# Editing a nanobody against a peptidylprolyl isomerase

The target, a peptidylprolyl isomerase: MGVNVQHHEEGTGAQPTPGQTVTIDYTGYLKDESKPDNKGNKFDSSIGRGDFVTKIGVGQVIKGWDEGVVQMKVGGKATLEISSDYGYGARGFPGHIPPNSDLIFDVHLKNVQ

The starting nanobody, numbered sequentially along its chain: QVQLQESGGGLVQPGGSLRLSCAASGFIFRPLLMYWVRQAPGEGREWVSVISWDDGSTYYADSVKGRFTIARDNVKNTLYLLMDSLKSDDTAVYYCAAVPHLVYSEDRSFHWGQGTQVTVSS

Folding the sequences together gives this model.
Amino acid sequence: MGVNVQHHEEGTGAQPTPGQTVTIDYTGYLKDESKPDNKGNKFDSSIGRGDFVTKIGVGQVIKGWDEGVVQMKVGGKATLEISSDYGYGARGFPGHIPPNSDLIFDVHLKNVQ
Amino acid sequence: QVQLQESGGGLVQPGGSLRLSCAASGFIFRPLLMYWVRQAPGEGREWVSVISWDDGSTYYADSVKGRFTIARDNVKNTLYLLMDSLKSDDTAVYYCAAVPHLVYSEDRSFHWGQGTQVTVSS
Repeated sequence: MGVNVQHHEEGTGAQPTPGQTVTIDYTGYLKDESKPDNKGNKFDSSIGRGDFVTKIGVGQVIKGWDEGVVQMKVGGKATLEISSDYGYGARGFPGHIPPNSDLIFDVHLKNVQ
Repeated sequence: QVQLQESGGGLVQPGGSLRLSCAASGFIFRPLLMYWVRQAPGEGREWVSVISWDDGSTYYADSVKGRFTIARDNVKNTLYLLMDSLKSDDTAVYYCAAVPHLVYSEDRSFHWGQGTQVTVSS
């Protein structure tokens, strides 16, 4: 339930607090336990579109990000495993993300301001 | 400022065809997803079709599958909906919607156009 943060590289920089602006490079997958690392179909990525910039911890992004990213430090890389109720819930994104999808995000926290 | 403006609606007979256009401007990034969504009188909004920026993949609601085609022109920043074999229950206001990033919370996910009316009647 919620978000599980698996750190691959623990950053040495600042840890975000709610209300701060983070800069993140990410790739999101539907969770599929039949696949390596539980990574099913890719549904979104910042790669090729520029780094994603958002306020964190204040409800501007899905709950799994708000709670997961604040556990990281700048320079860090982690995988966030996010239950559907911390993601897109029963709505999903029609035609793109099915209802009640669990999510896997690879996240590189590049900056906090 | 993000702006989406639909055009191409009108009155058409059953079995007819229309092409809707949605001009997009003001995005810093190209949106990840572009949707067509329709709303019949007195009803909620019903998604119709989506196209993904990343790989160009498309999906359609069952009610329009095989009859409608979503397409985009990235040079003109224009989304299209080609509608064939139109039926009276396709009558609705058709909206273009953009999703810049999926990670935004629900209330920040969609940017909407003003809509264009499609009426299918004898």

All structures and binding outcomes here are predictions from a modeled interface, not measurements.

## CDR3 and the aromatic pocket

The first design, P100→Q + V103→P, was predicted to strengthen binding. Both CDR3 positions kept their backbone hydrogen bonds, to target R49 and I62 respectively. Like valine, the new proline nestled against target Y26, F52 and W65. Its ring plausibly suits an enzyme that acts on prolines, though neither edit was tested alone. This became the working design, the base for further edits until something outranked it.

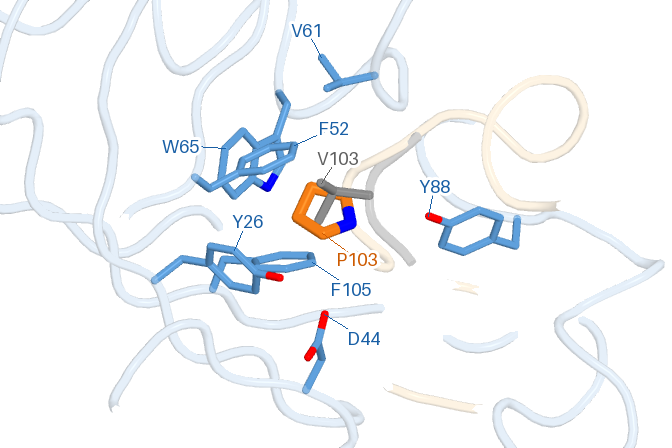
V103→P among target Y26, F52 and W65, with the old side chain gray, the new one orange and target residues blue. Throughout, dashed lines are the polar contacts of just the one model drawn; only those that persist from model to model count as bonds in the text.

L102→R + R108→G ranked far worse. Binder L102 had lain against target F43, D44, F93 and I97, and R108 against target Q60. The edited binder could not be placed reliably, so it is only an inference that leucine's largely oily site disfavored a charge.

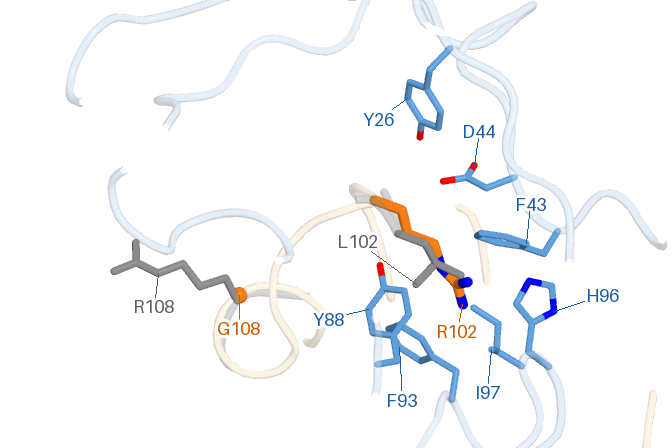
L102→R + R108→G, shown with target F43, D44, F93 and I97.

## The rim around target D44 and R49

L32→H + R108→L came out far behind in the prediction. In CDR1, histidine gave up leucine's contact with target D44 and found no stable replacement. Binder L108 still touched target Q60, but binder S105 lost a hydrogen bond to that residue's backbone. Either loss could have mattered.

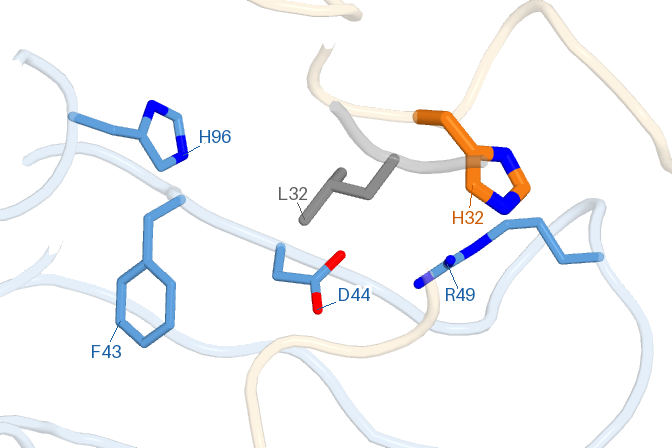
L32→H near target F43, D44 and R49.

For R30→H + H101→D, the predicted effect was negative. Binder H30 settled against target R49, while D101 replaced histidine's hydrogen bonds to target Y26 and R49 with a salt bridge to the latter. Pairing the charges may not have repaid the cost of drawing a carboxylate out of water beside target F52.

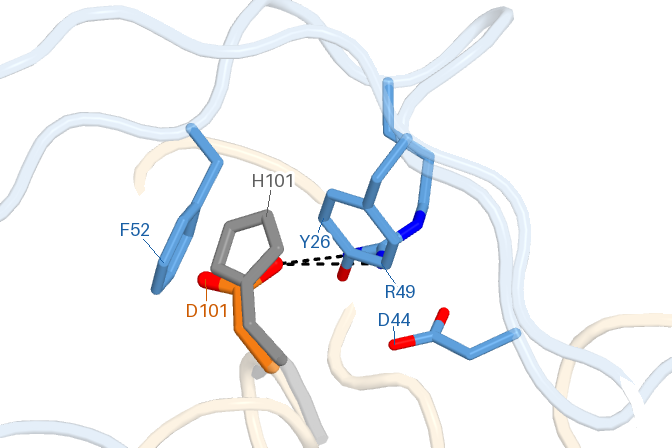
H101→D beside target Y26, R49 and F52.

## The pocket and its flanks

Y104→R + S105→P ranked better and became the working design. Arginine preserved tyrosine's contact with target F52 and added hydrogen bonds to target T54 and the Q60 backbone. Proline gave up serine's hydrogen bonds to target G59 and Q60, resting against Q60 and V61. Arginine's long reach, a stiffer loop, or both could explain the gain.

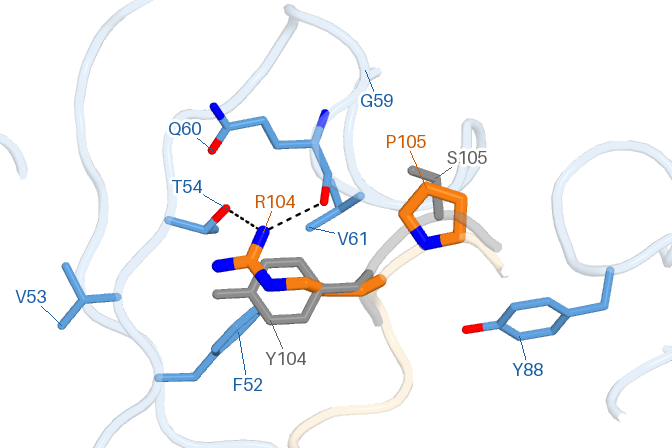
Y104→R + S105→P alongside target F52, T54, Q60 and V61.

With P103→K + R104→M, the nanobody was predicted to bind far more weakly. Lysine retained the pocket contacts and even hydrogen-bonded to target Y26, but burying its charge was probably costly. Next door, methionine lacked arginine's contact with target F52 and its bonds to T54 and Q60.

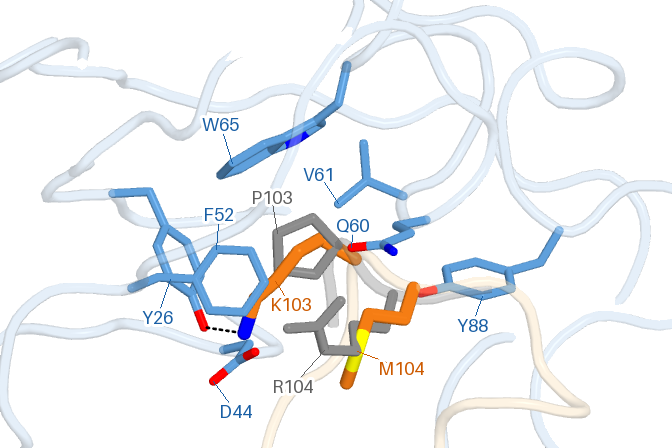
P103→K + R104→M with target Y26, F52, Q60 and W65.

L32→Q + V99→I was predicted to weaken binding. Glutamine stayed against target D44 and added a hydrogen bond to the target F43 backbone, while isoleucine kept valine's contact with target F93. However, binder L33 and Y35 both lost touch with F93, perhaps displaced by the bulkier isoleucine, and binder R104 lost its backbone bond to target Y88.

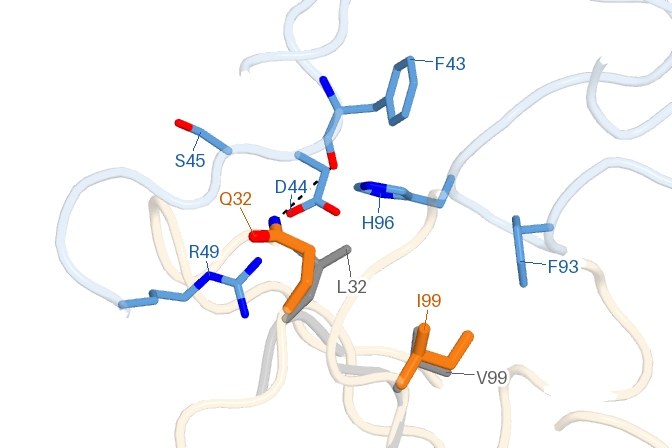
L32→Q + V99→I near target F43, D44 and F93.

The design carrying P105→W + E106→F ranked worse. Tryptophan reached target V61 and I62, and phenylalanine lay against target R91, F93 and P94. Gone were the salt bridge to R91 and binder R104's bonds to target T54, Q60 and Y88, although it found a new one to V53. Extra nonpolar surface apparently did not make up for these polar links.

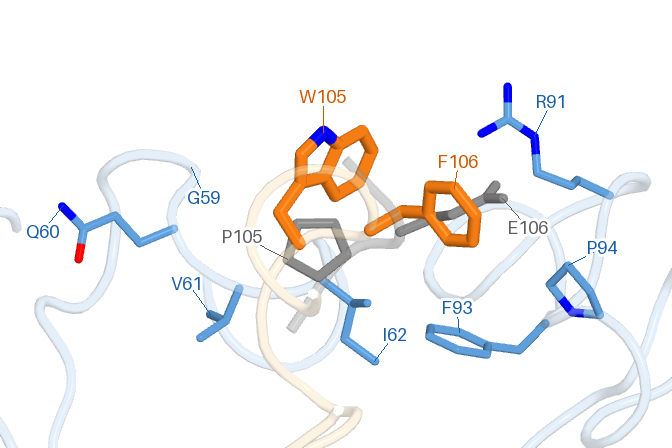
P105→W + E106→F with target V61, I62, R91 and F93.

Y35→I + P105→M had a strongly negative predicted effect. In CDR1, isoleucine still touched target F93 but lost tyrosine's packing and hydrogen bond with target P94. Methionine, like tryptophan before it, restored a backbone bond to target Q60, while binder R104 again let go of target T54. That repetition suggests that proline helped position its neighbor.

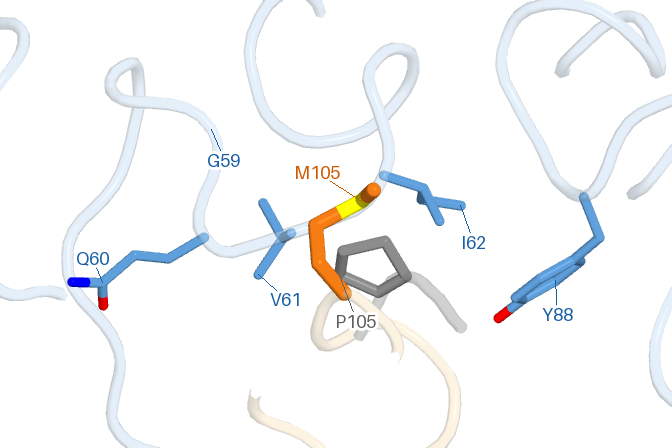
P105→M beside target Q60, V61 and I62.

H101→L + P103→V ranked far below the working design. The loop sat differently: where histidine had met target Y26 and F52, leucine met F43, F93 and I97, the patch binder L102 had used. Valine lost proline's aromatic contacts and its backbone bond to target I62. Since valine fitted the pocket in the starting nanobody, the new leucine may have driven the shift.

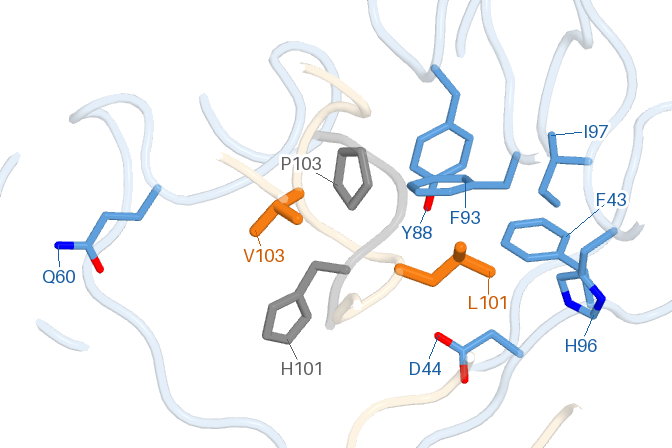
H101→L + P103→V near target F43, Y88 and F93, with the old binder overlaid on the new pose.

Q100→R + P103→A was predicted to weaken binding greatly. Position 100 kept its backbone bond to target R49, though binder R30 lost its own, possibly because positive charges were crowded together. Alanine still met target F52 and W65 but no longer reached Y26 or F105, and likely left the pocket underfilled.

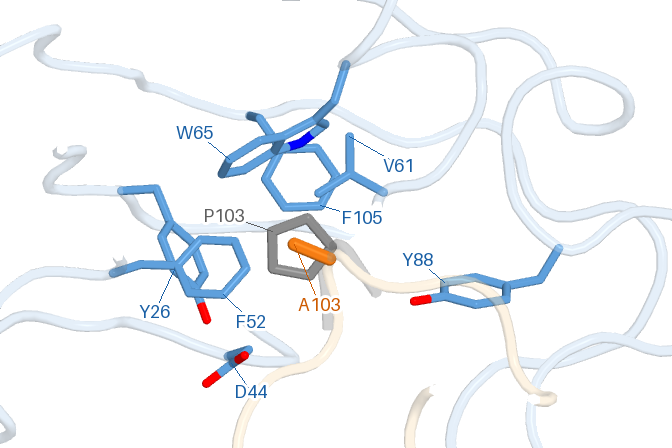
P103→A among target Y26, F52, W65 and F105.

## From target F93 across to R49

W53→L + F110→Y came out ahead in the prediction, and both edits joined the working design. Neither residue at CDR2 position 53 made a lasting target contact, and tyrosine leaned on target F93 just as phenylalanine had. Elsewhere, binder E106 gained contact with target Y88, while binder R108 lost contact with target Q60. These changes do not clearly explain the improvement.

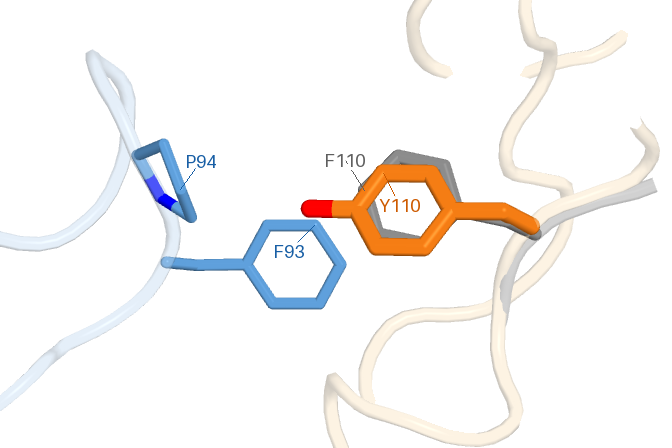
F110→Y next to target F93 and P94.

The CDR1 pair P31→I + L32→P ranked worse. Position 31 had only grazed target R49, and isoleucine found no consistent partner there. Proline at 32 traded leucine's contact with target D44 for one with R49, and binder L102 lost touch with target I97. Moving the proline along the chain may have reshaped CDR1 and disturbed CDR3.

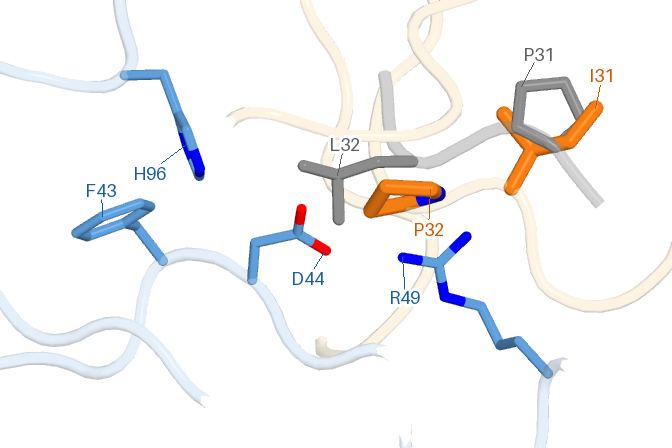
P31→I + L32→P near target D44 and R49.

## The pocket and the surrounding loops

P103→V + Y110→F, which restored two starting residues, fell far behind in the prediction. Valine kept proline's pocket contacts and added target F105 and a backbone bond to Y88, while phenylalanine remained on target F93. Binder E106 lost its packing against target Y88 and P94, but the contacts offer little else to explain so large a drop.

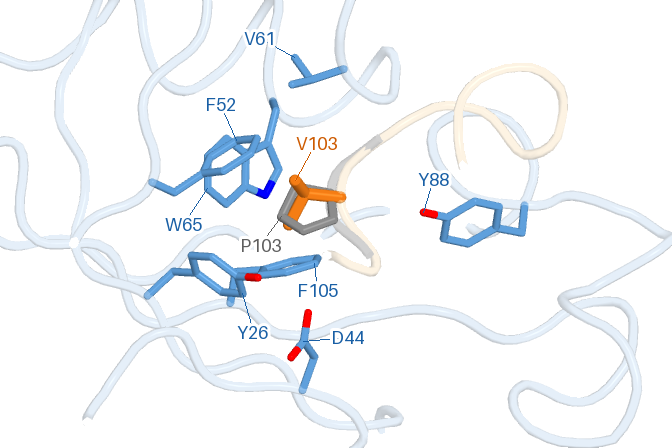
P103→V with target Y26, W65, Y88 and F105.

The F29→D + P103→M design was predicted to bind much more weakly. In CDR1, aspartate kept phenylalanine's contact with target R49 but lost G50, and formed no salt bridge. Methionine touched more of the pocket than proline, adding target V61 and F105, yet binder L102 lost its backbone bond to target Y88. The longer side chain may have nudged the loop out of place.

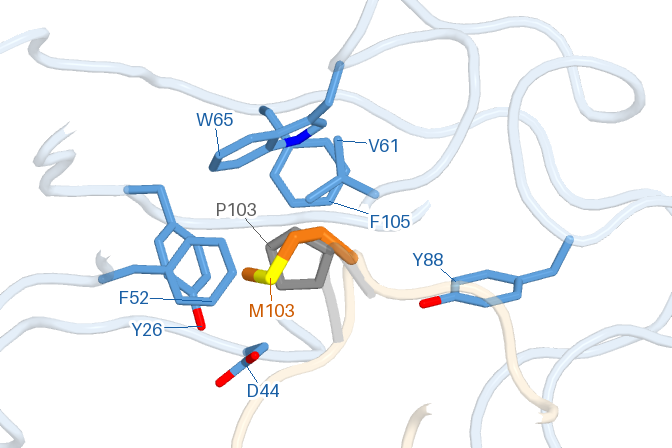
P103→M among target Y26, F52, V61, W65 and F105.

P103→V + S109→P ranked much worse. Valine again occupied the pocket, but proline at 109 lost serine's contact with target F93, and binder R104 lost its bond to target T54. Every design that replaced binder P103 had ranked far worse, which points to a preference for proline, although each also carried a second edit.

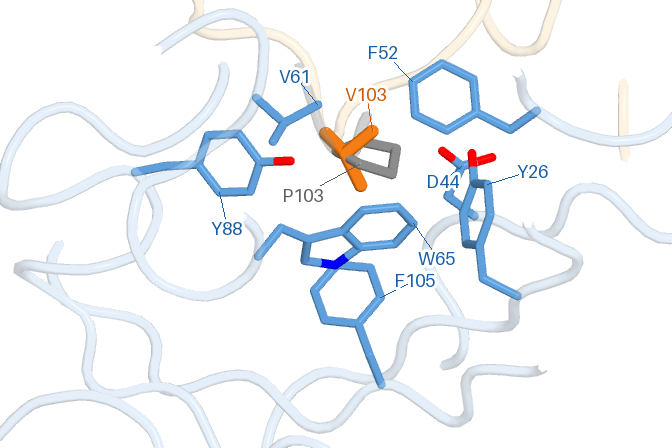
P103→V surrounded by target Y26, F52, W65 and Y88.

For F29→M + E106→D, the predicted effect was strongly negative. Methionine preserved phenylalanine's contacts with target R49 and G50. Aspartate, one carbon shorter than glutamate, lost the salt bridge to target R91 and only brushed Y88 and F93. The likeliest reading is that this position needed reach as well as charge.

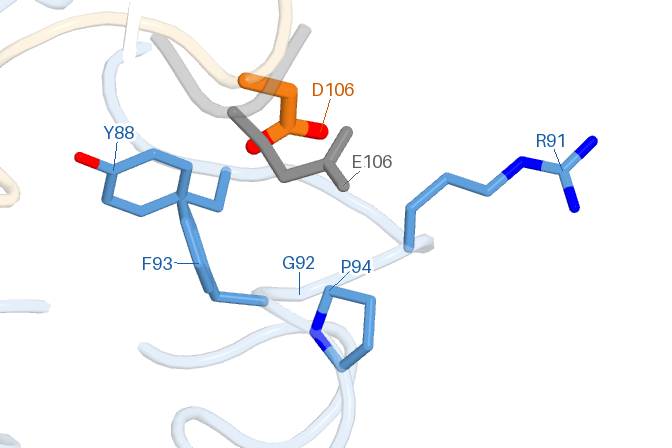
E106→D near target Y88, R91 and F93.

## The whole interface

The best design overall carried P100→Q + V103→P, Y104→R + S105→P and W53→L + F110→Y. It ranked far better than the starting nanobody, and its interface was modeled with confidence.

Its sequence: QVQLQESGGGLVQPGGSLRLSCAASGFIFRPLLMYWVRQAPGEGREWVSVISLDDGSTYYADSVKGRFTIARDNVKNTLYLLMDSLKSDDTAVYYCAAVQHLPRPEDRSYHWGQGTQVTVSS

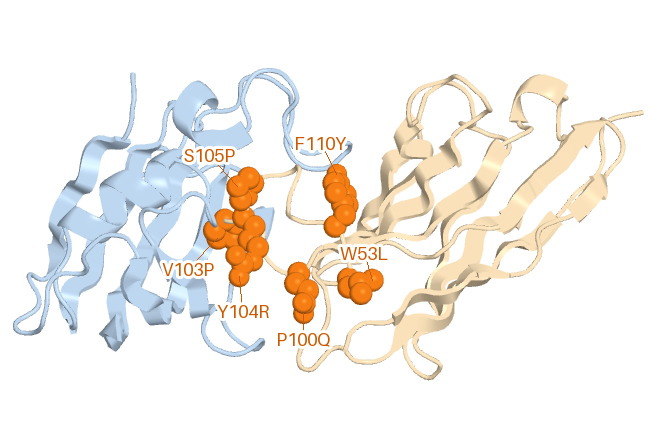
The final complex, with the target pale blue, the binder pale orange and side chains that differ from the start as orange spheres.

The predictions favored an interface carried by CDR3, though paired edits leave each residue's share uncertain. At its center, they favored proline at 103 in the target's aromatic pocket, leucine at 102 on the neighboring hydrophobic patch, and histidine at 101 against target Y26 and F52. Beyond these, they favored a long hydrogen-bond donor such as arginine at 104, a rigid proline at 105, and glutamate at 106 to reach target R91. Support came from binder L32 on target D44, binder Y35 on target P94, and binder Y110 on target F93.

The predictions argued against positive charge at 102 or 103, a smaller, longer or branched substitute for the pocket proline, and trading the polar links at 35, 104 and 106 for nonpolar packing. Added contacts alone were a poor guide, since several designs gained them at the edited position, lost others nearby and ranked worse.